Q: The target is a DUF222 domain-containing protein: MRFASSRSSRSRLVDLVAALDEDDAPAAATWRLVSEAAAKLGLPRPSYPHVRRLVIAERHRRRLRRARNEILEEAASTLAAGRVPGFDYTLGRLLDAEAALAAEEAGVSETQGALRG

The starting nanobody, numbered sequentially along its chain, is: QVQLVESGGGLVQAGGSLRLSCAASGSTLSRKYVGWYRQAPGKQRELVAAIYGEDGTDYADSVKGRFTLSRDNAKNTVYLQMNSLKPEDTAVYYCNVWRRRDYWGQGTQVTVSS

Modelled complex:
Amino acid sequence: MRFASSRSSRSRLVDLVAALDEDDAPAAATWRLVSEAAAKLGLPRPSYPHVRRLVIAERHRRRLRRARNEILEEAASTLAAGRVPGFDYTLGRLLDAEAALAAEEAGVSETQGALRG
Amino acid sequence: QVQLVESGGGLVQAGGSLRLSCAASGSTLSRKYVGWYRQAPGKQRELVAAIYGEDGTDYADSVKGRFTLSRDNAKNTVYLQMNSLKPEDTAVYYCNVWRRRDYWGQGTQVTVSS
């Protein structure tokens, strides 16, 4: 490997998808960009199905981050207006959003559905 | 229309350090693929280091252990910390942002004297 890293190839592919994927583009376009970046970095060329799975996961993480950020923005707007956010409600929503992000990074979203169910 | 401005180059003695900056306007650098390239006289431009996503950093073998990339999202700036500089590090250093196409800065000269 021409560029050495202590991180795995899978972990680096996740970061390349995060860097190069656009929400409004097909996964095939991201696959082509990620393949080009991998070549530049001396990584094996990734398969399209692998990149497609990573794109789906990345876009889900983006939705979760946006949802969390909306909660934070709502709380900040309330404070700017001289009011106090509902403490238990706001904390509960933030804890739920952070748990969803943690579960997505650990790859356990599917098992959470079974537990609810 | 992404614009990139490199700074921090200069003359330094071998063994010394410099910190290069790449400040962007027209686009956020957060999580984007940003590369530092260098080109010595008479040589091809070569990729030196890249930062991408949340934690992705990679370095050419010739600079690993001596150069460190970092990103300051609040300043929309990527830094290349260059330590233990050698005369062979002498080059014009370019910042590159790559997505669907390359965006390049104008370059900053680094000269390492023995």

A: All structures here, and all verdicts on whether a mutation strengthens, weakens or preserves binding, are computed rather than measured.

Q: Compared with the starting design, our first reference, does the Y33H variant have improved binding?

A: No, predicted binding declines sharply. The binder's Tyr33, in CDR1, rests against target Leu16. With histidine there is no reliable pose, perhaps because the smaller, more polar ring covers that leucine poorly.

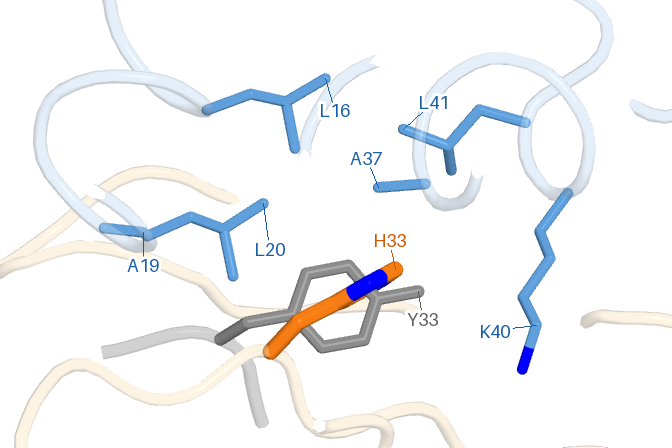
Y33H is shown with the old side chain gray, the new one orange and target residues, including Leu16 and Leu41, blue. Only one of the repeated predictions is pictured each time, with dashes for its possible hydrogen bonds; a bond that most other predictions lack is treated as absent in the text.

Q: What does Y33D do to affinity?

A: It lowers predicted affinity greatly, again leaving no dependable pose. Aspartate removes the ring and would put a charge beside target Leu16, probably a poor match for a hydrophobic surface.

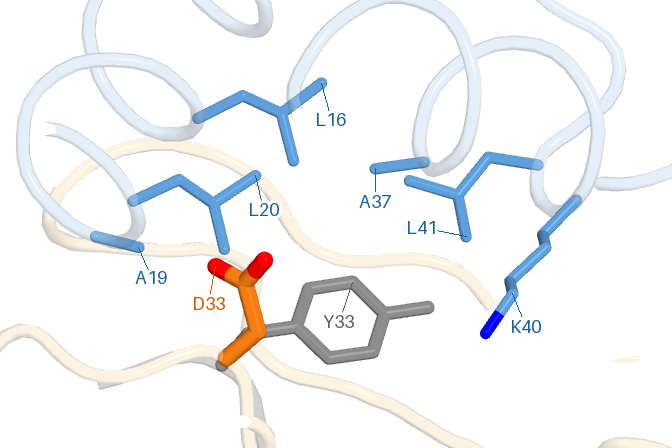
Y33D is laid onto the reference pose near target Leu16 and Leu41.

Q: Is the Y52F variant a weaker or stronger partner?

A: Much weaker, the prediction suggests. The binder's Tyr52, in CDR2, lies against target Arg12, Asp15, Leu16 and Leu41. Phenylalanine keeps the ring, yet the variant cannot be placed with confidence. The hydroxyl may suit this partly polar patch, though no specific hydrogen bond explains the loss.

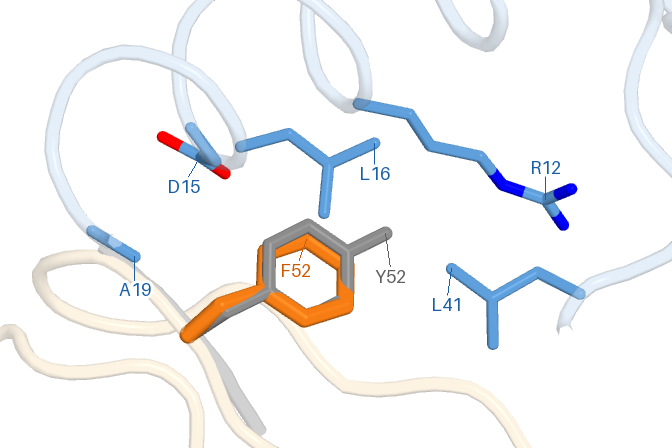
Y52F is shown with target Arg12, Asp15, Leu16 and Leu41.

Q: Is D58N expected to increase affinity?

A: Yes, an increase is expected, and this variant becomes the reference. The binder's Asp58, in CDR2, contacts target Phe3 and forms a salt bridge with Arg12, whereas neutral Asn58 sits against target Leu41. Binder Leu47 and Ala60 also leave Phe3, and binder Asp55 gains a backbone hydrogen bond to target Asp15. An amide may be easier to accommodate beside leucine, which together with the new bond could outweigh the lost contacts.

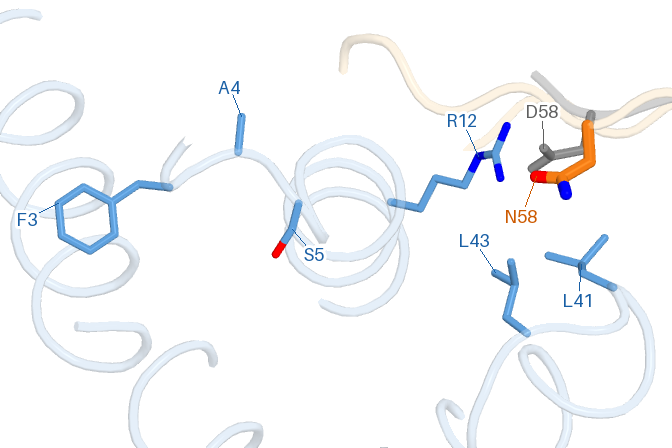
D58N is shown with target Phe3, Arg12 and Leu41.

Q: Does R31V bring about stronger binding than the reference has?

A: No, modelled binding weakens greatly. The binder's Arg31, in CDR1, forms a salt bridge with target Glu58, despite the nearby positive charges of Arg61, Arg62 and Arg65. Valine only grazes target Ala19. Other contacts rearrange, with binder Tyr33 trading target Leu16 for Lys40, so the salt bridge may help orient the nanobody.

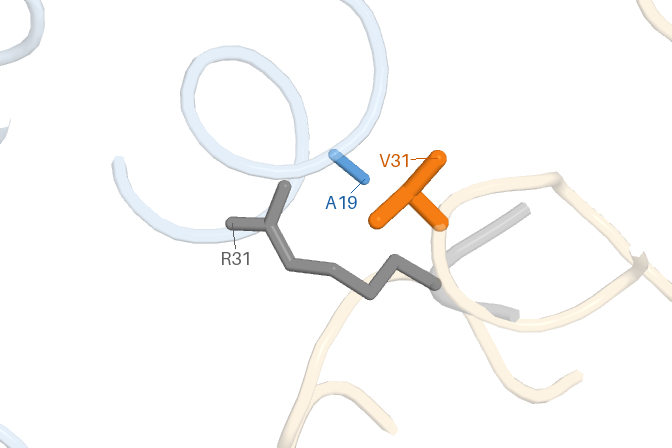
R31V is shown near target Ala19, with the old binder laid onto the new pose.

Q: Does the G53A variant improve on the reference?

A: No, computed binding falls steeply. The binder's Gly53, in CDR2, skims target Asp15, Ala18 and Ala19. Alanine adds no substantial contact, while binder Arg31 loses target Glu58 and binder Tyr33 loses Leu16. The loop may need glycine's small size or backbone freedom.

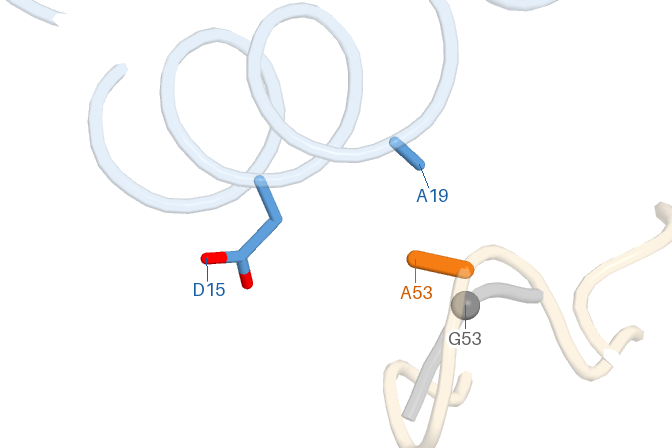
G53A is shown near target Asp15 and Ala19, with the old binder laid onto the new pose.

Q: What does R99K do to affinity?

A: It leaves predicted affinity about the same, so the reference keeps Arg99. This CDR3 arginine forms a salt bridge with target Glu22 and a hydrogen bond to the backbone of target Ala19. Lysine keeps the bridge and exchanges the hydrogen bond for packing against target Leu20 and Glu22, suggesting that either positive side chain serves.

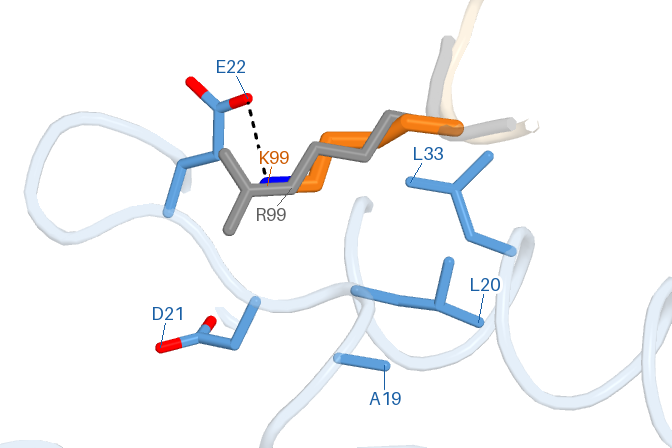
R99K is shown with target Ala19, Leu20 and Glu22.

Q: Does G53I make a weaker or stronger partner?

A: A far weaker one, by prediction, with no trustworthy pose. Branched isoleucine probably cannot fit where the binder's glycine passes close to target Asp15, Ala18 and Ala19.

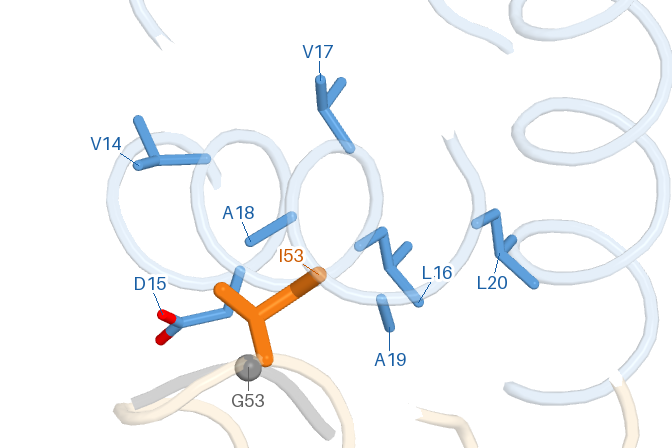
G53I is laid onto the reference pose near target Asp15, Ala18 and Ala19.

Q: Should G53S increase affinity?

A: No, a decrease is expected, though less severe than with alanine or isoleucine. Serine makes fuller contact with target Asp15 than glycine does, but the nanobody shifts, separating its Arg31 from target Glu58 and its Tyr33 from Leu16. New hydrogen bonds from binder Asn58 to target Arg12 and binder Asn96 to target Lys40 may partly compensate.

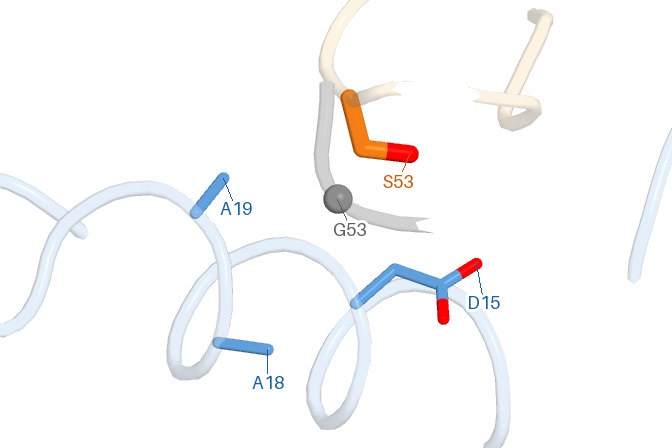
G53S is shown with target Asp15, Ala18 and Ala19.

Q: Does N58L lead to stronger binding?

A: No, predicted binding is much weaker, and no convincing pose emerges. Leucine might seem a natural neighbor for target Leu41, but the binder's Asn58 may fit there because of its shape and polar amide.

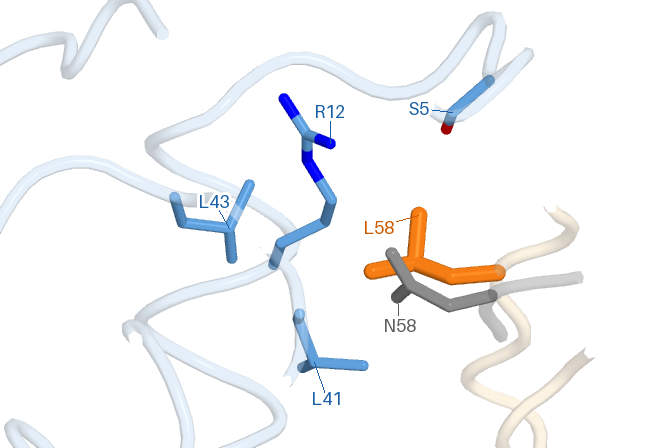
N58L is shown with target Arg12, Leu41 and Leu43.

Q: Against the reference, is binding improved by G53L?

A: No, it drops heavily in the model. Glycine's light contact with the target helix gives way to an uncertain pose, as with isoleucine, which again suggests too little room.

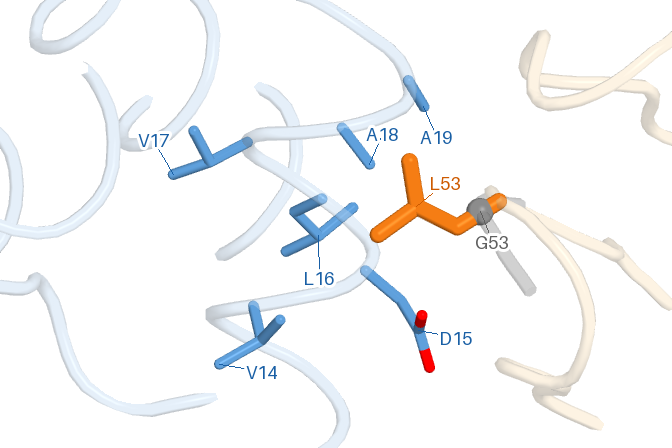
G53L is laid onto the reference pose near target Asp15, Ala18 and Ala19.

Q: How does G56F affect affinity?

A: It lowers computed affinity substantially. The binder's Gly56, in CDR2, makes a backbone hydrogen bond to target Asp15. Phenylalanine instead presses against target Asp15 and Ala18, and its bulk seems to displace the nanobody. Despite new contacts with target Glu36 and Lys40, binder Arg31 loses its salt bridge and binder Tyr33 leaves target Leu16.

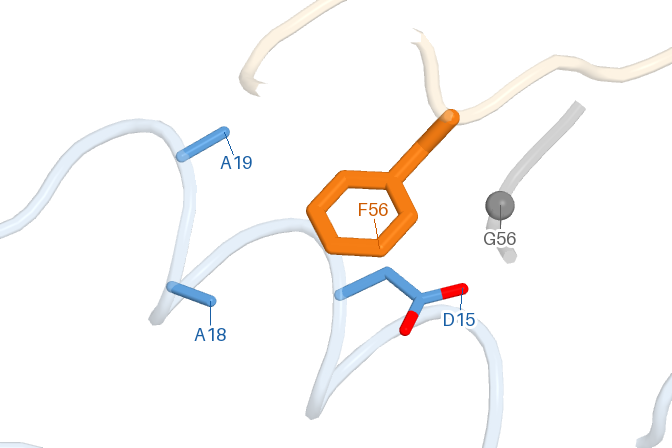
G56F is shown with target Asp15, Ala18 and Ala19.

Q: Is the N58Y variant weaker or stronger?

A: Far weaker, according to the prediction. Tyrosine touches target Leu41 as asparagine does, but binder Tyr33 loses target Leu16. The larger ring may disturb neighboring packing, although the contacts hardly explain so large a drop.

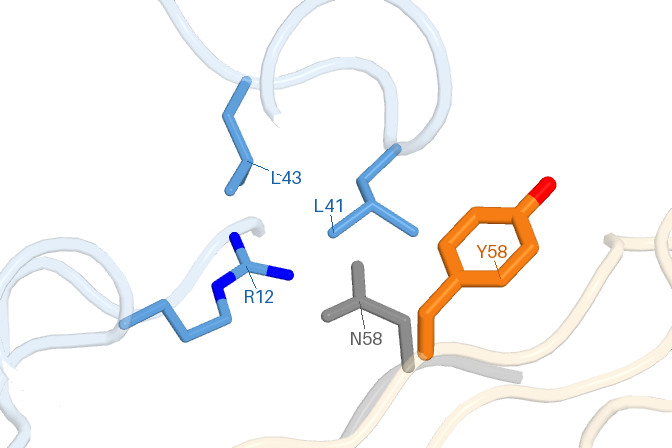
N58Y is shown with target Arg12, Leu41 and Leu43.

Q: Is A50G expected to raise affinity?

A: No, a large decrease is expected. The binder's Ala50, in CDR2, only brushes target Leu41, yet glycine leaves no reliable pose. That contact seems too slight to explain the result; the methyl group may instead support the binder's own structure.

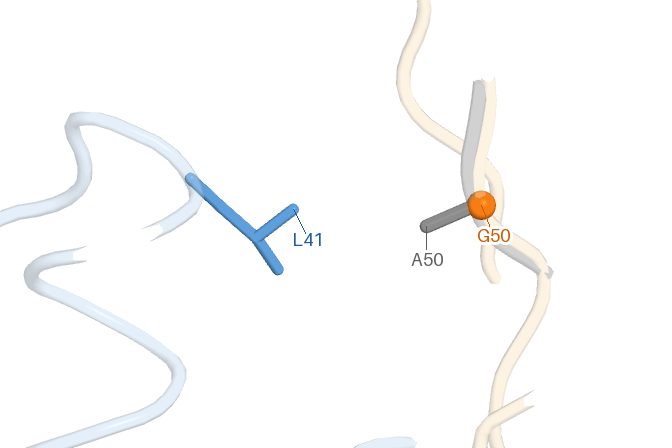
A50G is laid onto the reference pose near target Leu41.

Q: Does W98Y produce stronger binding than the reference?

A: Yes, stronger binding is predicted, and this variant, which retains D58N, becomes the reference. The binder's Trp98, in CDR3, nestles among target Leu20, Leu33, Glu36 and Ala37. Tyrosine keeps those contacts, reaches target Lys40 and hydrogen-bonds to Glu36. Binder Asp102 also gains a salt bridge with Lys40, and binder Arg100 meets target Glu22. A hydroxyl-tipped ring appears to suit this hydrophobic patch with its charged rim.

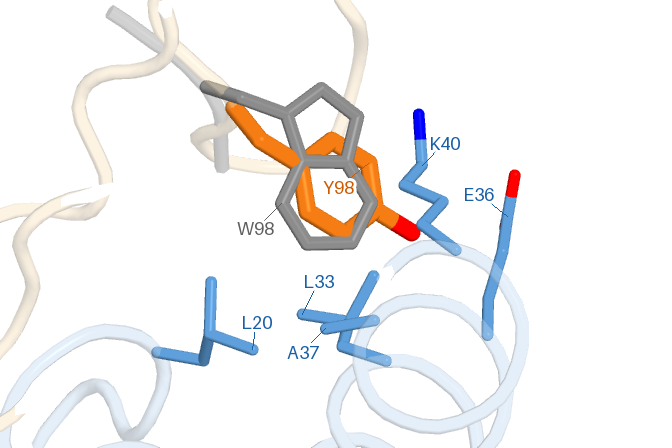
W98Y is shown with target Leu20, Leu33, Glu36, Ala37 and Lys40.

Q: Compared with that reference, does G56S improve binding?

A: No, predicted binding is on a par, so Gly56 stays. Serine keeps the backbone hydrogen bond to target Asp15 and adds packing and a side-chain hydrogen bond there. Binder Asp55 loses its own bond to Asp15, so the changes may cancel.

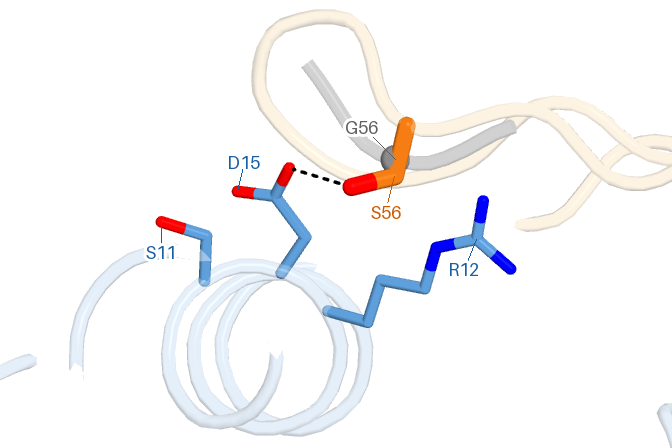
G56S is shown with target Ser11, Arg12 and Asp15.

Q: Which design is best overall?

A: The one carrying D58N and W98Y. It is predicted to bind far better than the starting design, with moderate confidence in its interface. Its sequence is: QVQLVESGGGLVQAGGSLRLSCAASGSTLSRKYVGWYRQAPGKQRELVAAIYGEDGTNYADSVKGRFTLSRDNAKNTVYLQMNSLKPEDTAVYYCNVYRRRDYWGQGTQVTVSS

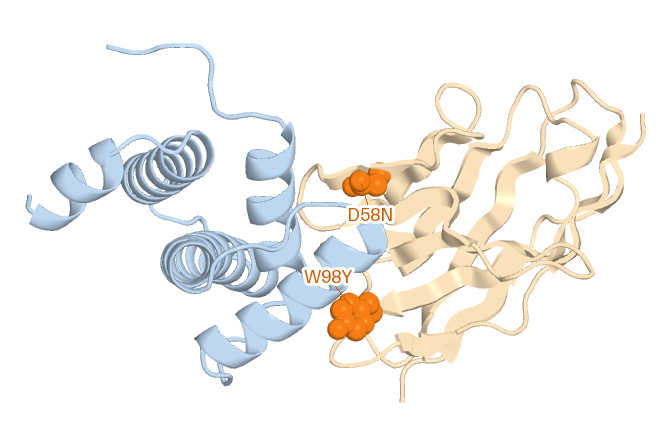
The final complex has the target pale blue, the binder pale orange and the D58N and W98Y side chains as orange spheres.

Q: What does this target want from a binder?

A: The predictions favor tyrosines at binder positions 33 and 52 over target Leu16 and Leu41, and another at 98, covering target Leu20, Leu33 and Ala37 while bonding to Glu36. They also favor a compact CDR2 whose backbone at 54 to 56 bonds to target Asp15, with alanine at 50, glycine at 53, glycine or serine at 56 and asparagine at 58.

Around this core, the favored designs pair opposite charges: binder Arg31 with target Glu58, arginine or lysine at 99 with target Glu22, Arg100 with target Asp24, and, in the best design, Asp102 with target Lys40. The predictions argue against replacing Tyr33 or Tyr52, trimming Ala50, adding a side chain at 53, putting bulky hydrophobic residues at 56 or 58, or giving up the Arg31 salt bridge or the contact between binder Tyr33 and target Leu16.